The target was a carrier domain-containing protein from Paenibacillaceae.

Target sequence: METIQTEQQIQSFLKDRICELLERPGLSEELTIDTQLSEVGMDSVMLVNLMVHIEQHYQIFYEDDELLAENFATIQIITDKIQEKLGLGD

Starting nanobody, numbered sequentially along the chain: QVQLQESGGGLVQPGGSLRLSCAASGTIGDDSILGWYRQAPGKERELVASILIGSTKLYAESVEGRFTISRDNVKNTLYLQMNSLKPEDTAMYYCRDFLKGSWGQGTQVTVSS

Modelled complex:
């Protein structure tokens, strides 16, 4: 049974995972949905790690041509793609 | 590029167990991001289990408690121990090395009474 996810729930999930990957738990209070993740220290390996968390949690699938840095630049960009794959809003 | 070879699939009765193996031609280690996907006919591939950097293991809700992912860094092999198998677990199973972009060719698991 699929769980209904709000935009706010997705953004919170992403913030938690990003803070875990960066090992900076207090950062969640400073992150905005428009923050450039490369500017807070997210590298390509961390982004792949985040992608796996997303696929496993939401049970969605990223095609190889969707694994571009620009598709993971901000929390809002990632949130929009997750919603698209779940069939929520556009 | 790293080549991956899955093995260990087969036909099994409900409640049975199988252990899948994924042998890598290159190195598998603590800095690898690895996973097992499955795909049933007419369905999209789904990520079943994964091991992340930092050795965190994640599972799909449908298999949690029944499947265990592990790796052997000496043998460069990823494993999936599948217990309490159900007909719904019938699928082609694929391993993936996420950082190297590699997929295996798959091994078939069929759970049938």

All structures and binding outcomes described here were predicted by computation, and none was measured in an assay.

The first mutant, p.Phe98Leu, altered a CDR3 residue that rested against target Met51 and Val52. It was classed as affinity-enhancing in the prediction and became the baseline. Leu98 lay against target Val48 instead. Binder Tyr37 and Leu58 gained contact with target Glu55 and Val52, respectively, and backbone hydrogen bonding to target Gln56 passed from binder Leu47 to Tyr59. Binder Leu47 also lost its bond to target Gln59, and Ile33 left target Asn49. The smaller side chain may have let the binder settle more favorably.

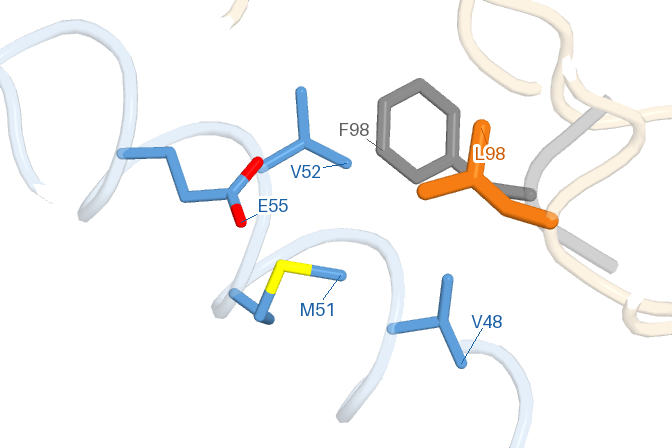
Replacement p.Phe98Leu beside target Val48, Met51, Val52 and Glu55, with the old side chain gray, the new one orange and target residues blue. The close-ups each come from a single predicted structure, whose polar contacts are dashed; the text goes by what most predictions agree on, which may be fewer bonds.

Replacement p.Leu98Ala shortened the side chain touching target Val48. The predicted strength of binding persisted, and the baseline was kept. Ala98 only grazed Val48, while binder Ile33 regained target Asn49, suggesting that close packing at position 98 was dispensable.

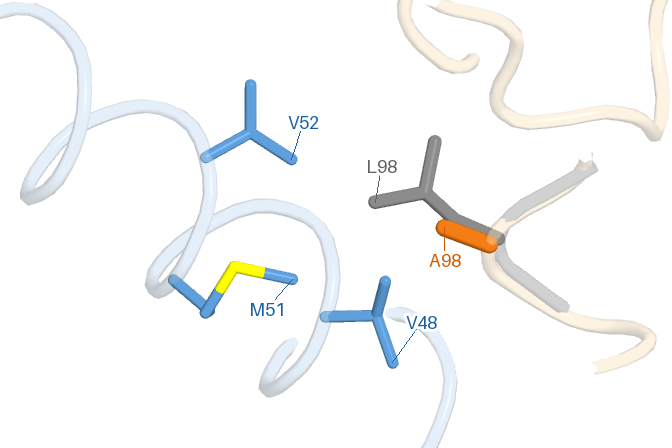
Replacement p.Leu98Ala with target Val48, Met51 and Val52.

In CDR2, p.Leu58Asn replaced a leucine lying across target Val52, His53 and Gln56. The predicted change in binding was a large decrease. No reliable binding pose emerged, possibly because a polar amide could not reproduce leucine's nonpolar packing.

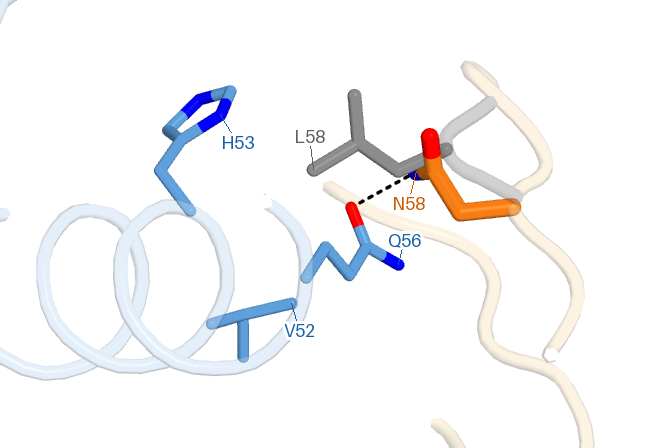
Replacement p.Leu58Asn with target Val52, His53 and Gln56.

Mutant p.Leu58Tyr presented an aromatic ring to the same target residues. After this replacement, the modelled affinity was far lower. The binder again could not be placed with confidence, so the site probably required a particular shape as well as nonpolar surface.

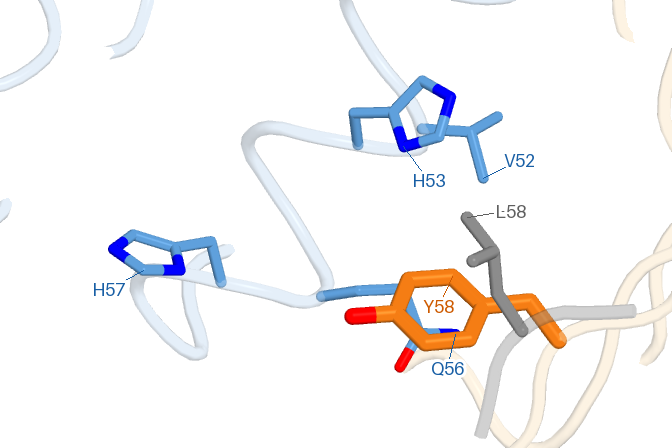
Replacement p.Leu58Tyr with target Val52, His53, Gln56 and His57.

Replacement p.Ser50Arg enlarged a CDR2 residue that only brushed target Val52. The predicted outcome for engagement of the target was a large loss. The pose was uncertain, and a long, charged side chain may have had too little room.

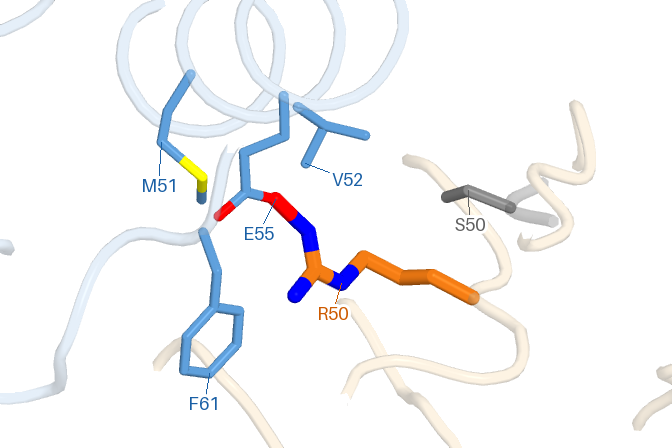
Replacement p.Ser50Arg with target Met51, Val52, Glu55 and Phe61.

In CDR3, p.Leu99Trp changed a residue seated on target Val45 and Val48. It was classed as strongly affinity-lowering in the model. Trp99 retained both valines and reached target Ser44. Binder Arg96 gained a hydrogen bond to the backbone of target Tyr62, and binder Glu44 no longer lay near the like charge of target Glu63. These apparently favorable changes left the loss unexplained, although the bulky indole may have fitted poorly.

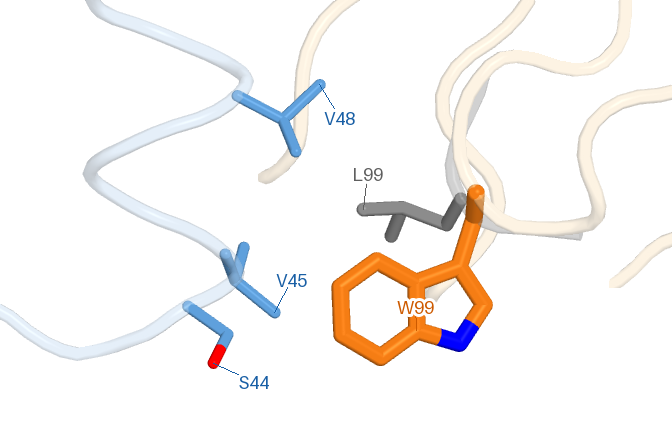
Replacement p.Leu99Trp with target Ser44, Val45 and Val48.

Mutant p.Leu98Met exchanged the branched side chain on target Val48 for a longer, flexible one. The computed strength of binding shrank. Met98 touched target Val52 instead, and binder Ile33 regained target Asn49. Phenylalanine had also reached Val52, whereas leucine and alanine had not, suggesting that position 98 favored a shorter reach.

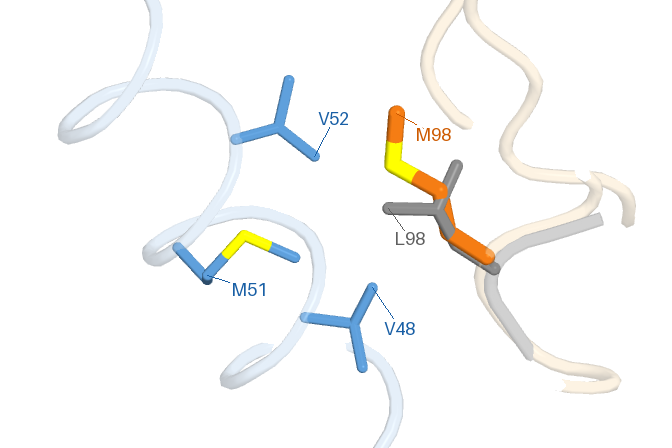
Replacement p.Leu98Met with target Val48, Met51 and Val52.

Replacement p.Leu58Gly removed the side chain covering target Val52, His53 and Gln56. The predicted change in binding was a steep decrease. Only a marginal contact with Gln56 remained, consistent with leucine's packing being a major support of the interface.

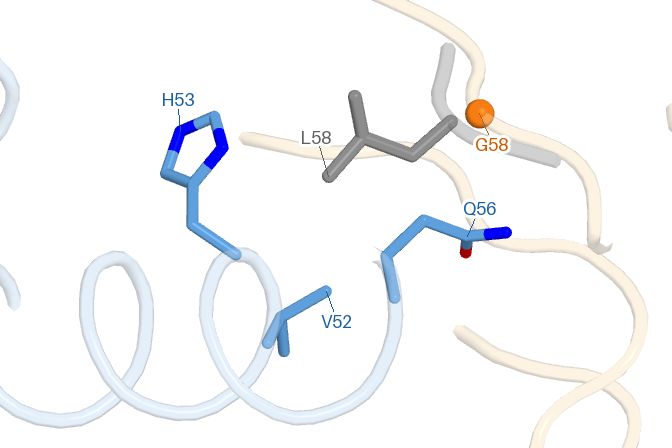
Replacement p.Leu58Gly with target Val52, His53 and Gln56.

In CDR1, p.Ile33Leu moved the branch point of a side chain touching target Val48. Afterward, the expected affinity was lower. Leu33 kept that contact, while binder Leu47 and Ile53 gained target Val52 and Asn49, respectively. The contacts did not explain the decline.

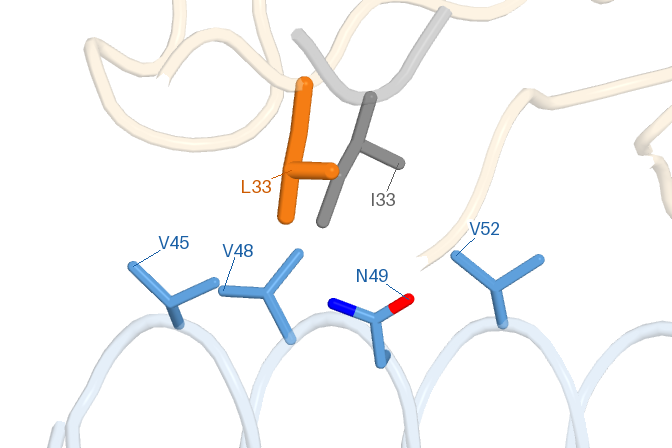
Replacement p.Ile33Leu with target Val45, Val48, Asn49 and Val52.

Mutant p.Leu52Asn introduced an amide where CDR2 leaned on target Asn49, Val52 and His53. The modelled outcome was a large loss of engagement. Asn52 touched and hydrogen-bonded to target Asn49, which binder Ile33 also contacted, but it gave up Val52 and His53. The polar bond was probably a poor exchange for that packing.

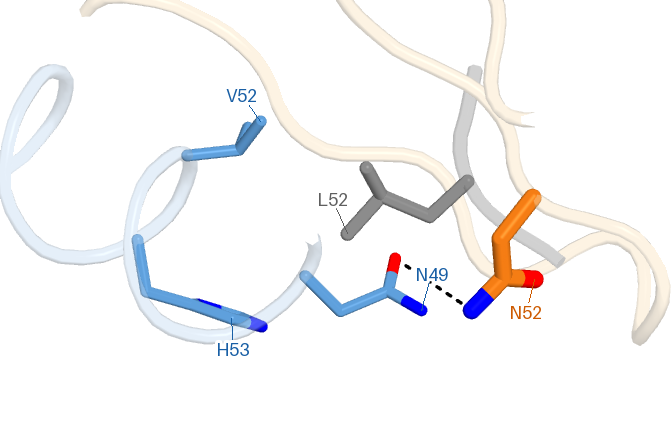
Replacement p.Leu52Asn with target Asn49, Val52 and His53.

Replacement p.Ser50Met put a long, nonpolar side chain in place of the serine at the edge of target Val52. It was predicted to be affinity-lowering. Met50 pressed against Val52 and binder Leu98 gained target Met51, but binder Leu58 lost target Gln56. The added bulk may have displaced more useful contacts.

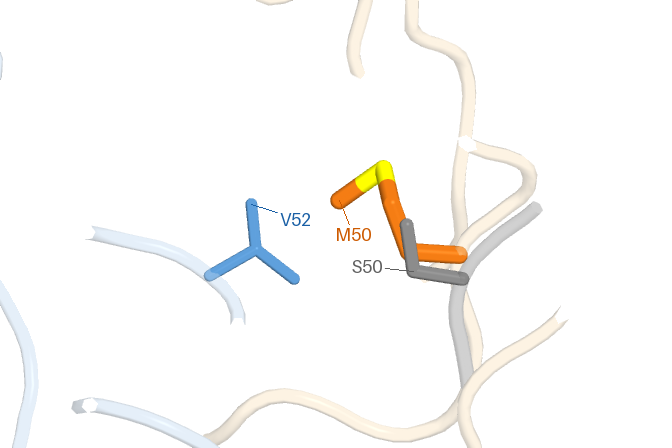
Replacement p.Ser50Met with target Val52.

Mutant p.Ser50Asp placed a negative charge at the same site beside target Val52. The predicted strength of binding fell sharply. Asp50 contacted Val52 and lay close to target Glu55, which probably repelled it. Together, the replacements at position 50 pointed to a preference for a small, uncharged residue.

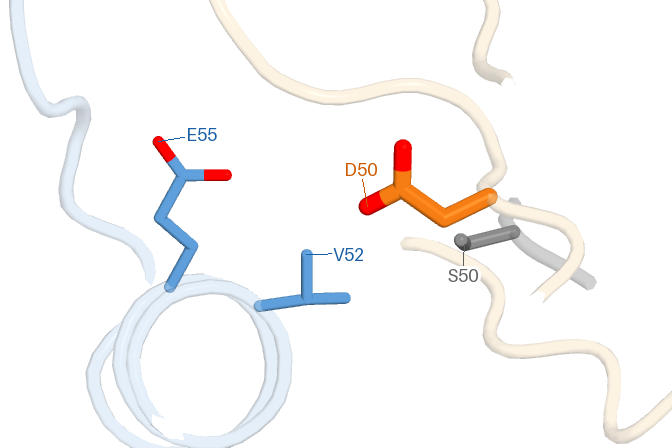
Replacement p.Ser50Asp with target Val52 and Glu55.

In CDR3, p.Gly101Leu added a side chain at a position with no consistent target contact. The predicted change in binding was an increase, and this mutant, which retained Leu98, became the baseline. Leu101 lay against target Asp64. Binder Arg96 gained a salt bridge to target Glu55 and a hydrogen bond to the backbone of target Tyr62, while binder Glu44 was no longer near target Glu63. Leucine may have both extended the interface and helped to position the arginine.

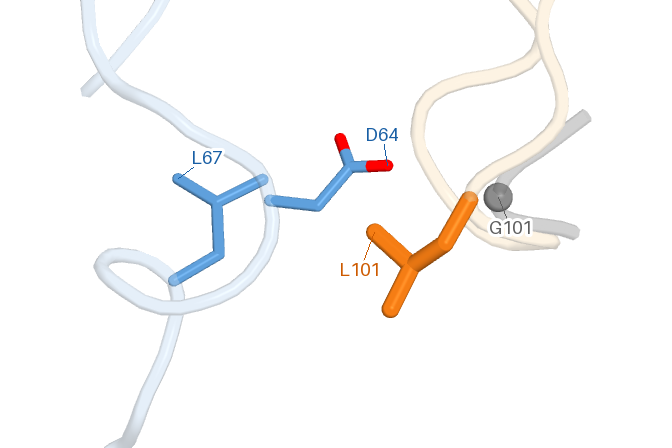
Replacement p.Gly101Leu with target Asp64 and Leu67.

Replacement p.Thr56Glu charged a CDR2 position that had no lasting contact with the target. After it, the computed affinity was about the same, and the baseline stood. Glu56 merely skimmed target His53, so the position was probably peripheral.

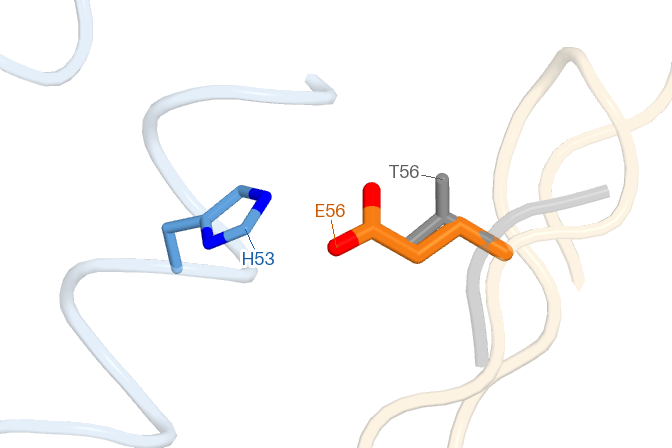
Replacement p.Thr56Glu with target His53.

Mutant p.Leu52Phe set an aromatic ring in place of the leucine on target Asn49, Val52 and His53. The predicted outcome was essentially no change in engagement, and the replacement was not retained. Phe52 preserved those contacts, and binder Leu47 gained target Val52. Considered alongside asparagine, this suggested that nonpolar coverage mattered more here than exact shape.

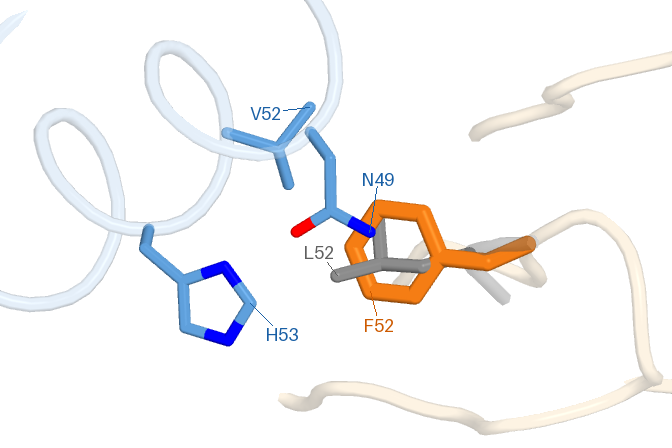
Replacement p.Leu52Phe with target Asn49, Val52 and His53.

In CDR2, p.Tyr59Ser shrank a residue whose backbone hydrogen-bonded to target Gln56. It was classed as affinity-preserving in the prediction and was not carried forward. Ser59 made the same bond, which presumably did not depend on the ring.

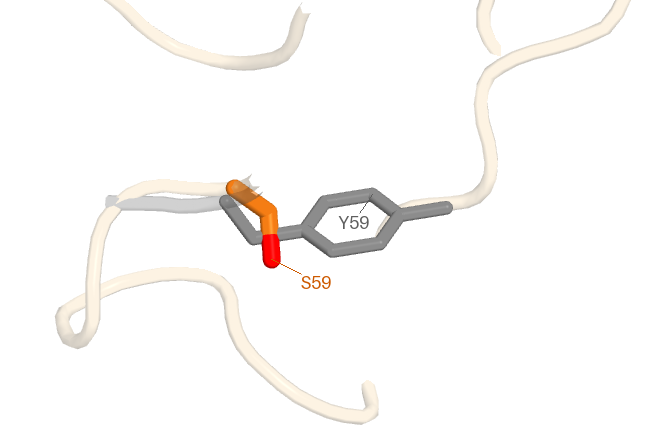
Replacement p.Tyr59Ser, with no target residue near enough to be drawn.

Replacement p.Leu58Pro introduced a rigid residue where leucine met target Val52, His53 and Gln56. The modelled strength of binding declined. Pro58 kept Val52 and Gln56 but lost His53, and binder Arg96 lost its salt bridge to target Glu55. Partial nonpolar packing may explain why the penalty was milder than with asparagine, tyrosine or glycine.

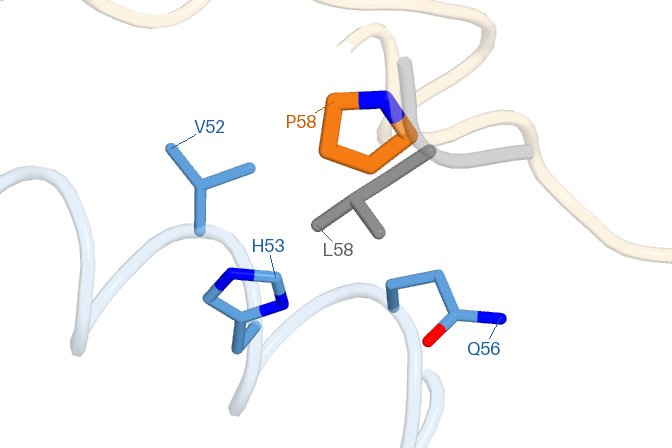
Replacement p.Leu58Pro with target Val52, His53 and Gln56.

Mutant p.Arg96Tyr removed the CDR3 charge that formed salt bridges with target Glu55 and Asp64 and hydrogen-bonded to the backbone of target Tyr62. The predicted change in binding was a large decrease. Tyr96 made only a hydrogen bond to Asp64. Binder Tyr37 and Leu47 lost their packing on target Glu55, and binder Leu101 left target Asp64, suggesting that arginine had organized this acidic region of the interface.

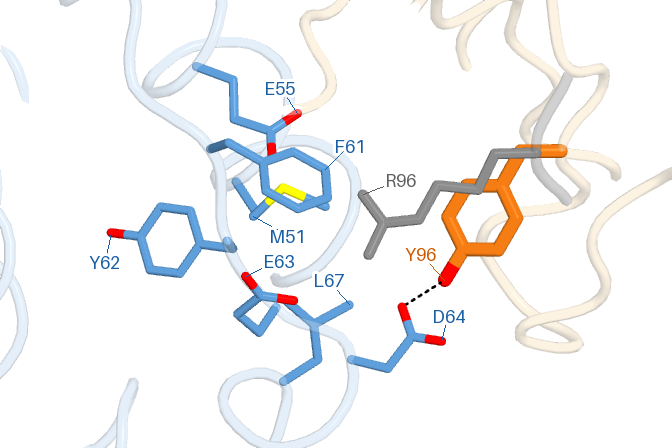
Replacement p.Arg96Tyr with target Glu55, Tyr62, Asp64 and neighboring residues.

Replacement p.Ile53Met changed a CDR2 residue resting on target Val45. The expected affinity was about the same afterward, and the baseline was kept. Met53 maintained the contact, so either nonpolar side chain apparently sufficed.

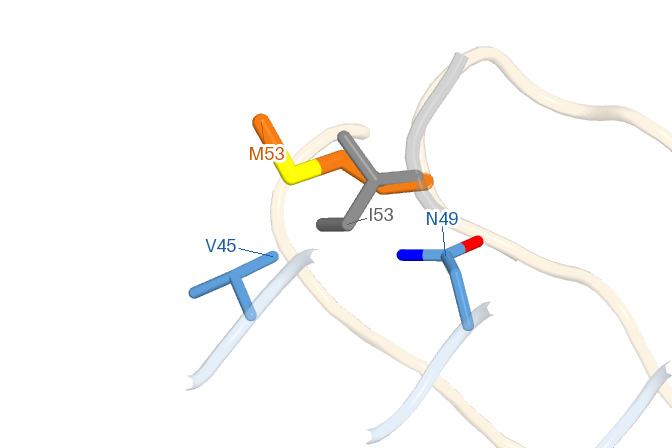
Replacement p.Ile53Met with target Val45 and Asn49.

The best design overall was p.Phe98Leu/p.Gly101Leu. It was predicted to bind far better than the starting nanobody, and its interface was modelled with confidence.

Final sequence: QVQLQESGGGLVQPGGSLRLSCAASGTIGDDSILGWYRQAPGKERELVASILIGSTKLYAESVEGRFTISRDNVKNTLYLQMNSLKPEDTAMYYCRDLLKLSWGQGTQVTVSS

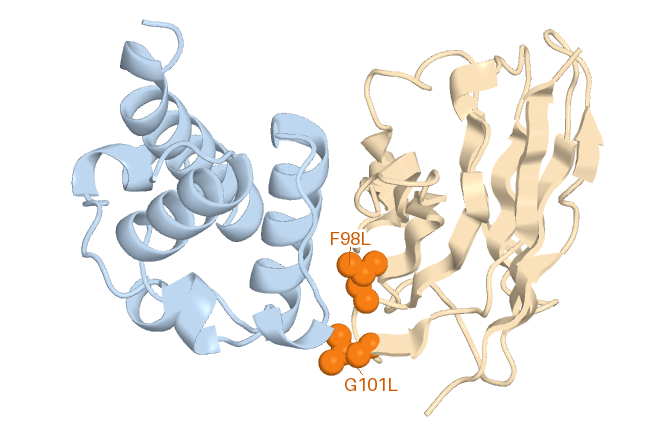
The final complex, with the target pale blue, the binder pale orange and the side chains that differ from the start shown as orange spheres.

The predictions favored nonpolar coverage of the target's helical surface from Val45 to Gln56, combined with a positive charge bridging target Glu55 and Asp64. On the binder, that meant leucine at 58, leucine or phenylalanine at 52, leucine rather than tryptophan at 99, isoleucine rather than leucine at 33, and arginine at 96. Binder position 98 did best with a compact aliphatic residue, 101 with leucine rather than glycine, and 50 with its small serine. Binder positions 53, 56 and 59 tolerated the replacements tried. Framework residues Tyr37, Glu44, Arg45, Leu47 and Trp103 completed the interface around target Glu55, Gln56, Phe61 and Asp64, but were not varied. The predictions disfavored asparagine at binder positions 52 and 58, other departures from Leu58, bulk or charge at 50, farther-reaching side chains at 98, and loss of Arg96.